# Mutating a minibinder against a Paenibacillus albidus DUF4829 protein

A strand tyrosine that offered both its ring and its backbone to a binder distinguished this site on the DUF4829 domain-containing protein of Paenibacillus albidus. Beside that strand lay a helix bearing hydrophobic residues and arginines. The starting minibinder had 63 residues, forming a long loop and two helices.

Target sequence: MDVRRQAGYVILLLVMLTGCDSALPEQTATSDRPPVQEETVSQQEEAVRSALRETLNLSFRIFDAMEQKDYDYLQSVASTGVTINKDQNIISHRYGDQIIEVNFLKDLHLGNLEYRFYDLDETGTKMELGFAVLRESASEVYLKFVQGAEGWLLAGMITN

Starting binder: QRRRARFRSRGRYYIGPSDYRAYLRIFREMEEAVEENGDSKEATIALQEAFTERILDVYFGDQ

In silico complex, binder last:
């Protein structure tokens, strides 16, 4: 694997008013087709890294908030498609014509919460994280996120 | 080499087989850290953020 300089090859459209620009229209096609794919791949990796960082940290704080019954925090990170029912301690979201309701989870912490996977959609705006909960019996938790104007927001929770 | 940190199945990106031992080590270290140091909200948040960064390092980490 090569270490490639990420020189940030900004394709500066050559507009040259250099001192030697002596009246020839030099709009000849340049032979430089920059390796845009490398910059695009690096930018895509940084976008995934940033999305994953934000949603992982959100996940852990959401699990803590359900344990602590911190409704203000849960509401602050809930997207418009999510309802936090404080009377029943339920997180619900709408998917098409269905409403999925899940009770607040208890006893989730770093000691029993094994991260499994991420799934970021093609637009980079919808994230799903999968966790295994390792208690007396294993169960699975999936958190869904959507990118909002000010950051990532909880879009749903599903348990098995 | 860090190219194969991910394993894709049905659109999901799992920790890849080549990095599985590194991930298990991170998980056990966090388990122990929580048992030893998770007494305050600030410590818990710090451990959560550290765990996140370790997960990112498995996928995208530098040597």
């Amino acid at each position: 694997m090569d270490v490639r300089r990420q020189a940030g090859y900004v394709i500066l459209l050559l507009v040259m008013l250099t001192g030697c620009d002596s009246a020839l229209p030099e709009q000849t096609a340049t032979s430089d087709r920059p390796p845009v794919q490398e910059e695009t791949v690096s930018q895509q990796e940084e976008a995934v890294r940033s999305a994953l960082r934000e949603t992982l940290n959100l996940s852990f704080r959401i699990f803590d908030a359900m344990e602590q019954k911190d409704y203000d925090y849960l509401q602050s990170v809930a997207s418009t498609g999510v309802t936090i029912n404080k009377d029943q301690n339920i997180i619900s979201h709408r998917y098409g014509d269905q409403i999925i309701e899940v009770n607040f989870l208890k006893d989730l912490h770093l000691g029993n919460l094994e991260y499994r996977f991420y799934d970021l959609d093609e637009t980079g705006t919808k994230m799903e994280l999968g966790f295994a909960v390792l208690r007396e019996s294993a169960s699975e938790v999936y958190l869904k996120f959507v990118q909002g104007a000010e950051g990532w927001l909880l879009a749903g929770m599903i348990t098995n | 080499q860090r190219r194969r940190a991910r394993f894709r199945s049905r659109g999901r990106y799992y920790i890849g087989p080549s990095d599985y031992r590194a991930y298990l080590r991170i998980f056990r270290e966090m388990e122990e850290a929580v048992e030893e140091n998770g007494d305050s909200k600030e410590a818990t948040i710090a451990l959560q953020e550290a765990f996140t960064e370790r997960i990112l390092d498995v996928y995208f980490g530098d040597q």

All structures and binding effects were computed and would need experiments to confirm them. Each variant was built on and compared with the baseline, the best design up to that point. Residues belong to the binder unless marked as the target's.

## I45L+Y59F

In the second helix, I45 grazed target R61, while Y59 lay against target L52, Y115 and Y118 and hydrogen-bonded to target Y115. With I45L+Y59F applied, binding was predicted to go down, and the baseline stood. L45 made firmer contact with target R61, but F59 lost target L52 and the hydrogen bond. The missing hydroxyl may have mattered, although the binder also shifted.

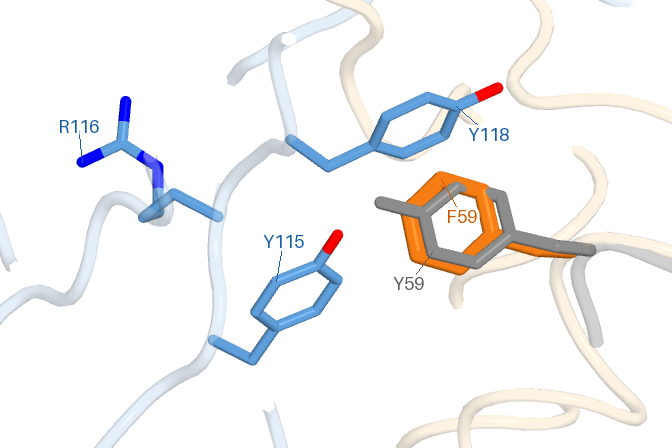
Y59F near target Y115, R116 and Y118, with the old side chain gray, the new one orange and target residues blue. Each close-up shows one of several predicted models, with close polar atoms joined by dashes; a bond that most other predictions lack is treated as absent in the text.

## L56A+F60H

Further along that helix, L56 rested against target R49, L52 and R53, and F60 against target V48 and R49. Carrying L56A+F60H, the modelled complex appeared far less stable than the baseline, and the pair was dropped. No reliable binding arrangement emerged. Shrinking one hydrophobic side chain and making its neighbour polar probably undermined their shared patch.

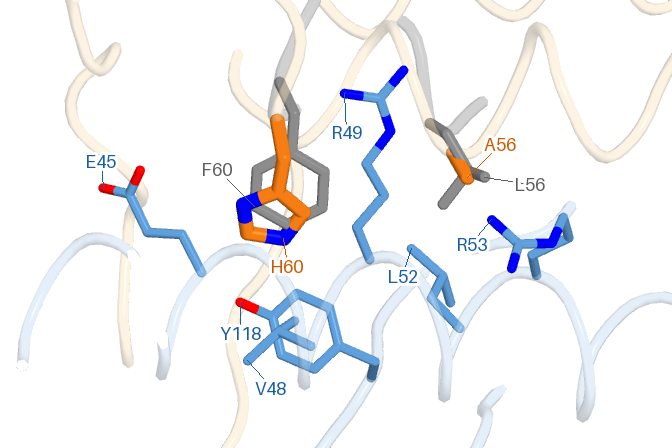
L56A and F60H near target V48, R49, L52 and R53.

## Q1N+F51Q

The terminal Q1 had no lasting target contact, and F51 in the second helix touched target F60 and L110. Q1N+F51Q left predicted affinity about as it was and was not retained. Q51 reached the same partners, suggesting that an aromatic ring was dispensable here.

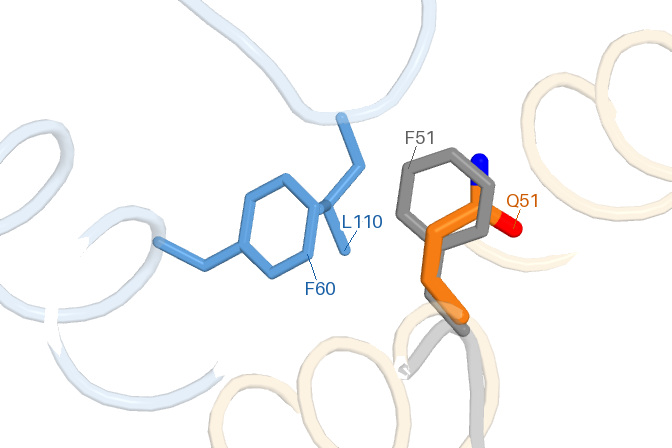
F51Q beside target F60 and L110.

## R3M+Y59N

R3 in the loop had no stable partner, whereas Y59 touched target L52, Y115 and Y118. The R3M+Y59N variant's predicted engagement with the target faded, so the baseline remained. N59 still hydrogen-bonded to target Y115 but no longer reached target Y118, and the first helix lost contacts. That hydrogen bond alone therefore seemed insufficient to preserve the fit.

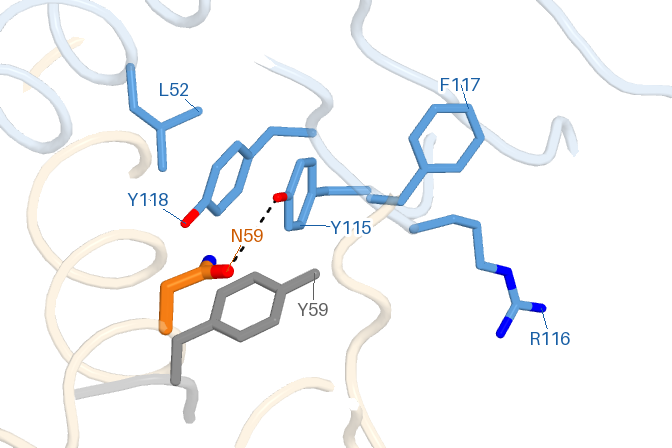
Y59N near target L52, Y115 and Y118.

## Q48R+L56A

Q48 in the second helix touched target F60 and L110 and hydrogen-bonded to target D64, while L56 spanned target R49, L52 and R53. The computed binding call for Q48R+L56A was a large loss, and both were discarded. R48 retained only target F60, and A56 only target R49. A second steep decline involving L56A suggested that leucine's bulk mattered, though it was never changed alone.

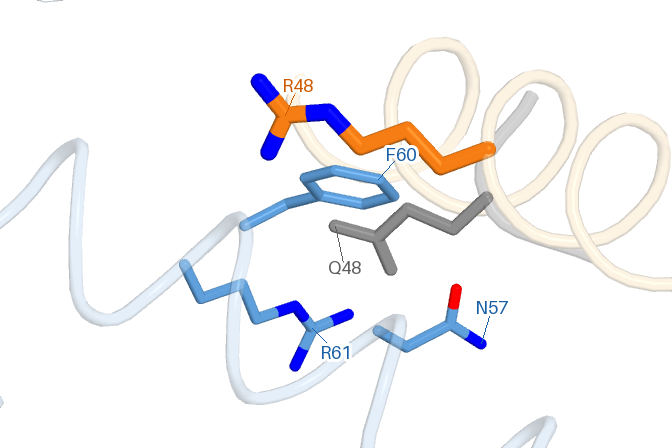
Q48R near target N57, F60 and R61.

## Y13I+G38R

Y13 in the loop lay against target Y118 and paired with its backbone, while G38, between the helices, had no steady contact. With Y13I+G38R applied, binding was predicted to go up, and this became the baseline. I13 kept both interactions, and R38 found no partner. Nearby, I15 gained a backbone hydrogen bond to target R116, and R12 a salt bridge to target E128. Beta-branched isoleucine may have favored an extended loop suited to strand pairing, but its effect was not isolated.

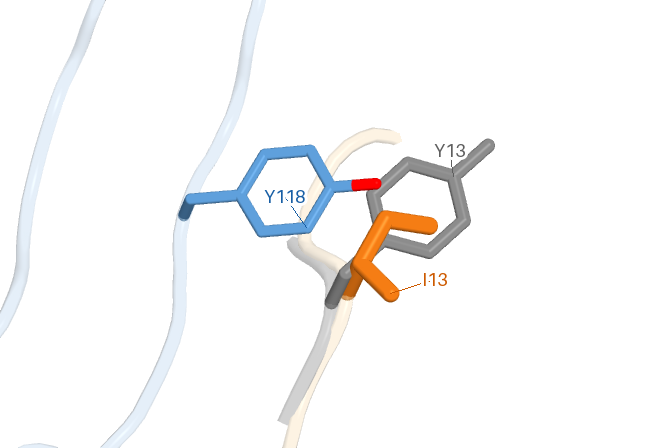
Y13I beside target Y118.

## Y20R+E49R

Y20 in the first helix hydrogen-bonded to target E114, and E49 in the second formed a salt bridge with target R61. Carrying Y20R+E49R, the modelled complex appeared about as stable as the baseline, which was kept. R20 formed a salt bridge with target E114, though close to the like charge of target R116. R49 lost its bridge and only brushed target N57, so gains and losses may have cancelled.

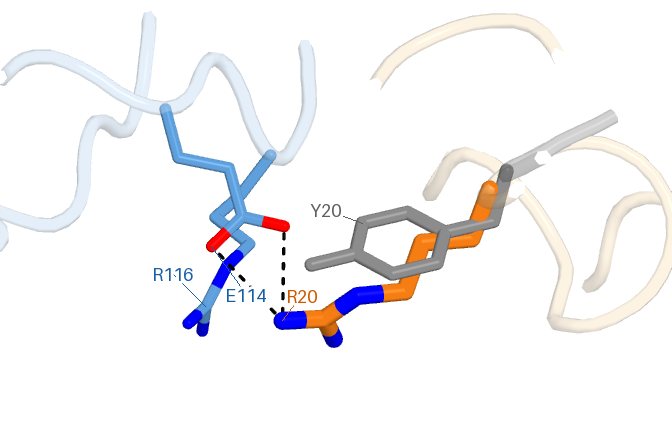
Y20R near target E114 and R116.

## N37K+Q48T

N37 at the end of the first helix had no persistent contact, while Q48 touched target F60 and L110 and bonded to target D64. N37K+Q48T weakened predicted affinity and was set aside. T48 kept only target F60, and R12 lost its bridge to target E128. As arginine had lost the same partners at position 48, glutamine's combination of length and amide seemed the better fit.

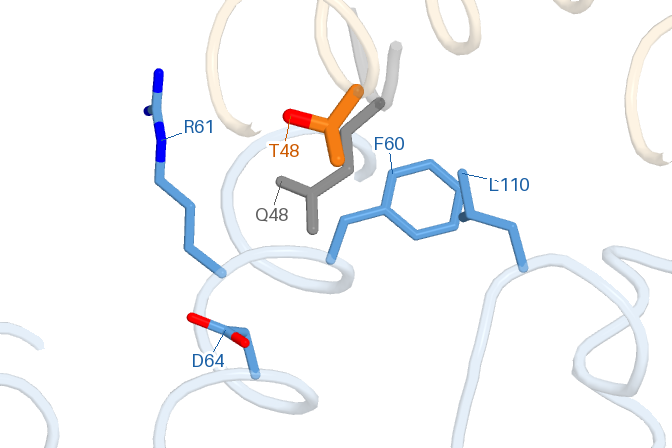
Q48T near target F60, R61, D64 and L110.

## G11S+Y23V

G11 in the loop skirted target Y118 and D119. Y23 in the first helix touched target E114 and Y115 and hydrogen-bonded to the latter's backbone. The G11S+Y23V variant's predicted engagement remained roughly steady, and the baseline was unchanged. S11 stayed peripheral and V23 lost steady contact altogether, while I15 settled against target R116. Despite its contacts, Y23 seemed replaceable in this setting.

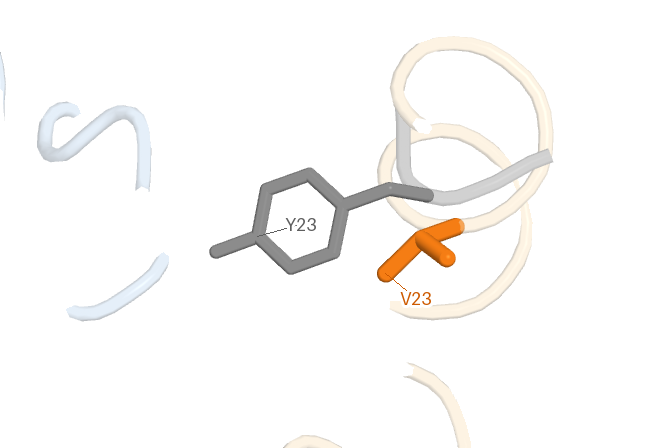
Y23V, with no target residue close enough to be drawn.

## Y14F+F60I

Y14 in the loop touched target F117, and F60 covered target E45, V48 and R49. The computed binding call for Y14F+F60I was a large loss, and neither was kept. F14 disengaged, I60 instead met target R49, L52 and Y118, and I13 lost its pairing with target Y118. A branched side chain may have filled the ring's place poorly and disturbed the adjoining strand contacts.

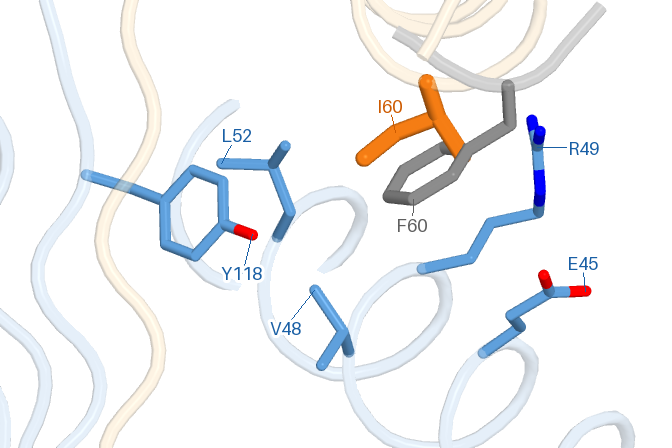
F60I among target E45, V48, R49, L52 and Y118.

## Y20R+E31D

In the first helix, Y20 hydrogen-bonded to target E114, while E31 by now lacked a steady contact. With Y20R+E31D applied, binding was predicted to go up, and both were carried forward. R20 again formed a salt bridge with target E114. D31 nestled against target L110 and G111 and hydrogen-bonded to the backbone of target L110. The shorter acid probably suited this target loop, although the earlier E49R could have masked a benefit from Y20R.

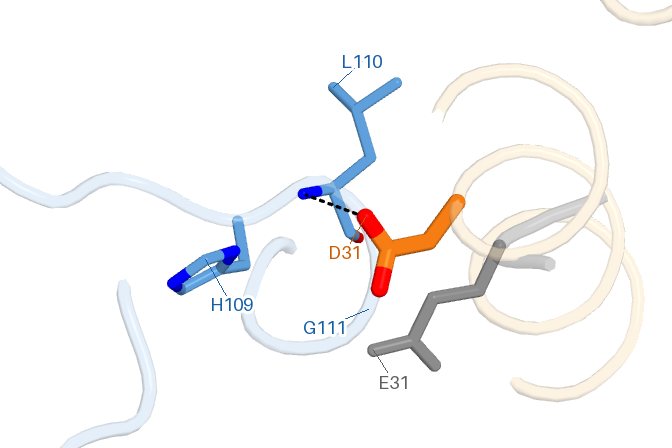
E31D beside target H109, L110 and G111.

## R12H+E53W

R12 in the loop touched target F117 and D119 and formed a salt bridge with target E128. E53 in the second helix formed another with target R53. R12H+E53W sharply weakened predicted affinity and was rejected. H12 retained only target F117, and W53 had no lasting partner. Removing both charge pairs was the likely cause, with their shares unresolved.

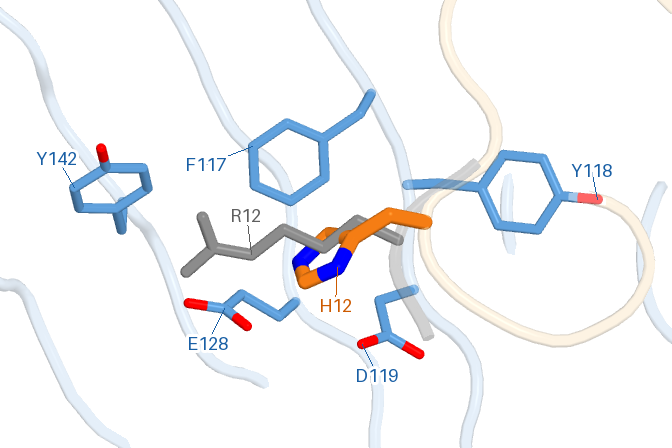
R12H near target F117, D119 and E128.

## Q1L+I13V

Q1 remained without a stable contact, and I13 lay against target Y118, paired with its backbone. The Q1L+I13V variant's predicted engagement faded, leaving the baseline in place. V13 preserved both interactions and L1 added none. Contacts elsewhere, including that of I15 with target R116, were exchanged for others, which did not clearly explain the decline.

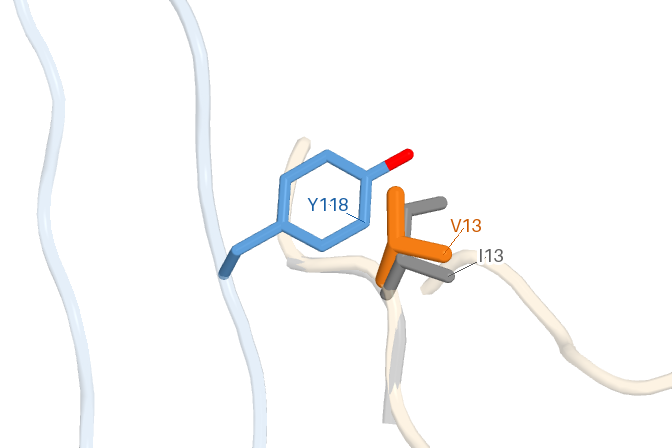
I13V beside target Y118.

## R12Q+F60I

R12 touched target F117 and D119 and bridged to target E128, while F60 covered target E45, V48, R49 and L52. The computed binding call for R12Q+F60I was a large loss, and the pair was dropped. Neutral Q12 kept only target F117. I60 again moved against target Y118, and I13 again lost its backbone pairing there. The recurrence pointed to F60I, though the lost salt bridge probably contributed.

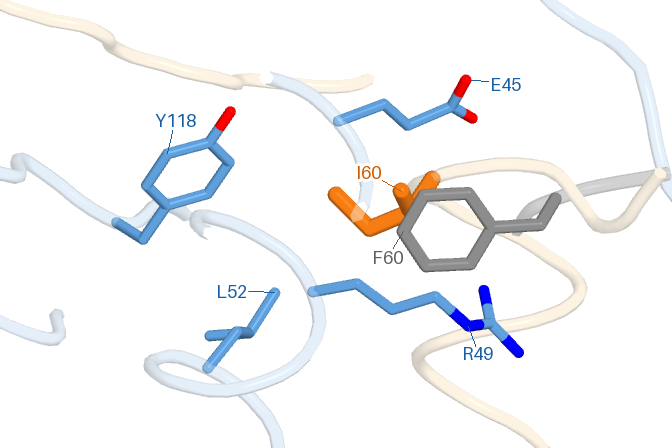
F60I near target E45, R49, L52 and Y118.

## I15A+I45A

I15 in the loop touched target Y115 and R116 and paired with the latter's backbone, while I45 rested against target R61. With I15A+I45A applied, binding was predicted to go down, and the baseline stood. Neither alanine held a contact, and the binder adopted a different placement. Methyl groups were probably too small to anchor these positions.

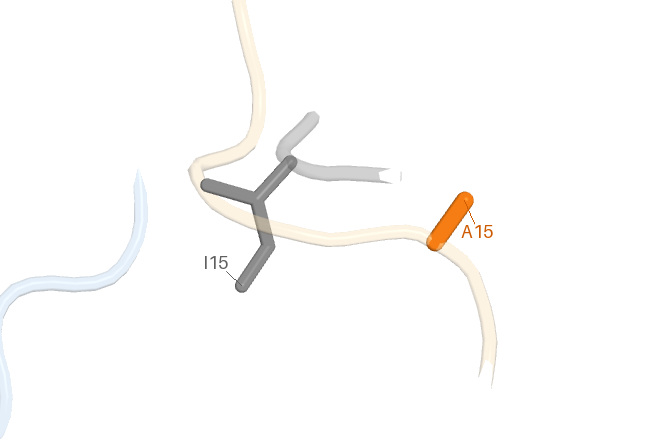
I15A, with no target residue close enough to be drawn.

## F27S+Y59L

F27 in the first helix touched target F60, L113 and Y115, while Y59 now touched only target Y118. Carrying F27S+Y59L, the modelled complex appeared more stable, and it became the baseline. S27 merely skimmed target L110 and G111, and L59 lay against target Y115. Y23 gained contacts with target L113 and E114, including a hydrogen bond to the backbone of target L113. Removing two rings may have let the helices reseat, but neither mutation could be credited alone.

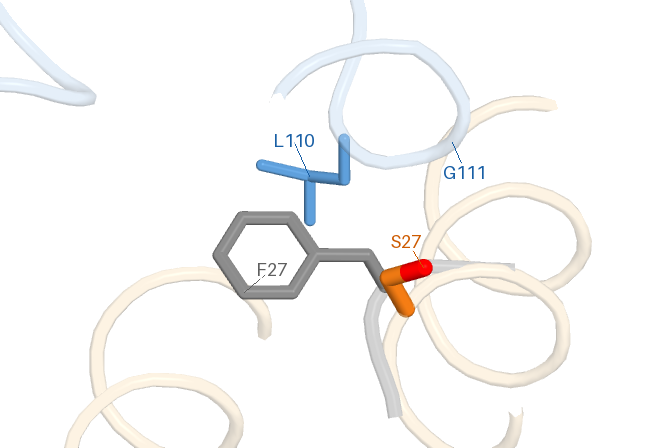
F27S near target L110 and G111.

## I15A+E49R

I15 still touched target Y115 and R116, whereas E49 only grazed target N57. I15A+E49R weakened predicted affinity and was not adopted. A15 kept the backbone bond to target R116 but lost its side-chain contacts, and R49 remained marginal. Together with the earlier I15A variant, this suggested that position 15 needed hydrophobic bulk as well as backbone pairing.

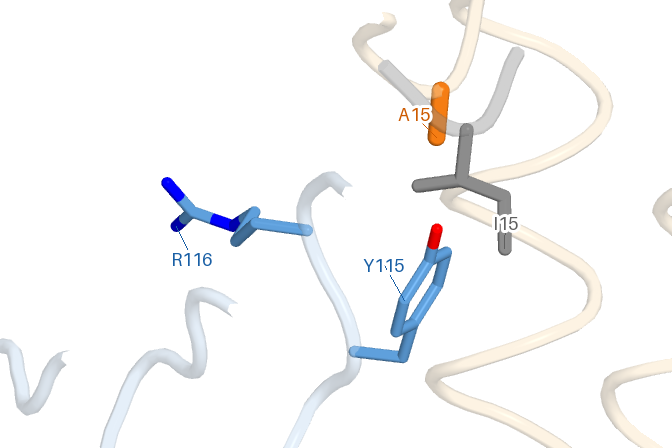
I15A beside target Y115 and R116.

## The resulting design and the target's preferences

The best design carried Y13I+Y20R+F27S+E31D+G38R+Y59L. It was predicted to bind far better than the start, with a confidently modelled interface.

Final binder: QRRRARFRSRGRIYIGPSDRRAYLRISREMDEAVEENRDSKEATIALQEAFTERILDVLFGDQ

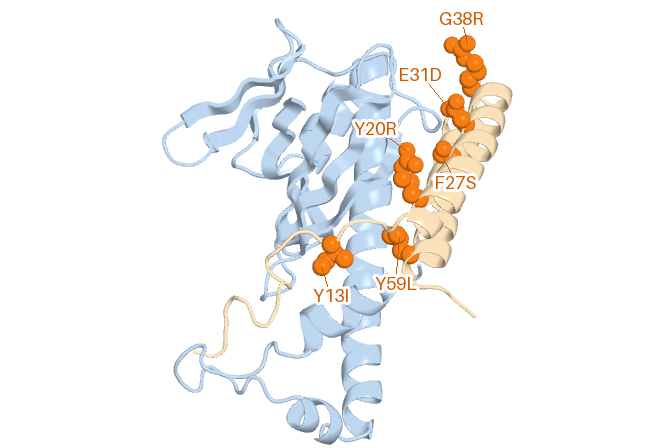
The whole final complex, with the target pale blue, the binder pale orange and side chains that differ from the start as orange spheres.

The predictions favored a loop paired backbone to backbone with target R116 and Y118, with isoleucines at positions 13 and 15 covering the strand's tyrosines. Against the target helix, they favored a bulky aliphatic L56 and an aromatic F60 near target R49 and L52, with glutamine at position 48 beside target F60.

Around these contacts, the models favored complementary charges: R12 with target E128, R20 with target E114, and E53 with target R53. A short acid at position 31 suited the target loop from H109 to G111. Large rings were not always preferred, since serine at 27 and leucine at 59 were favored together, and glutamine was tolerated at 51.

Because mutations came in pairs, these assignments remained inferences. The predictions argued most strongly against variants that cut L56 to alanine, replaced the ring of F60 or removed the charge of R12, and less strongly against those that shortened I13 or I15.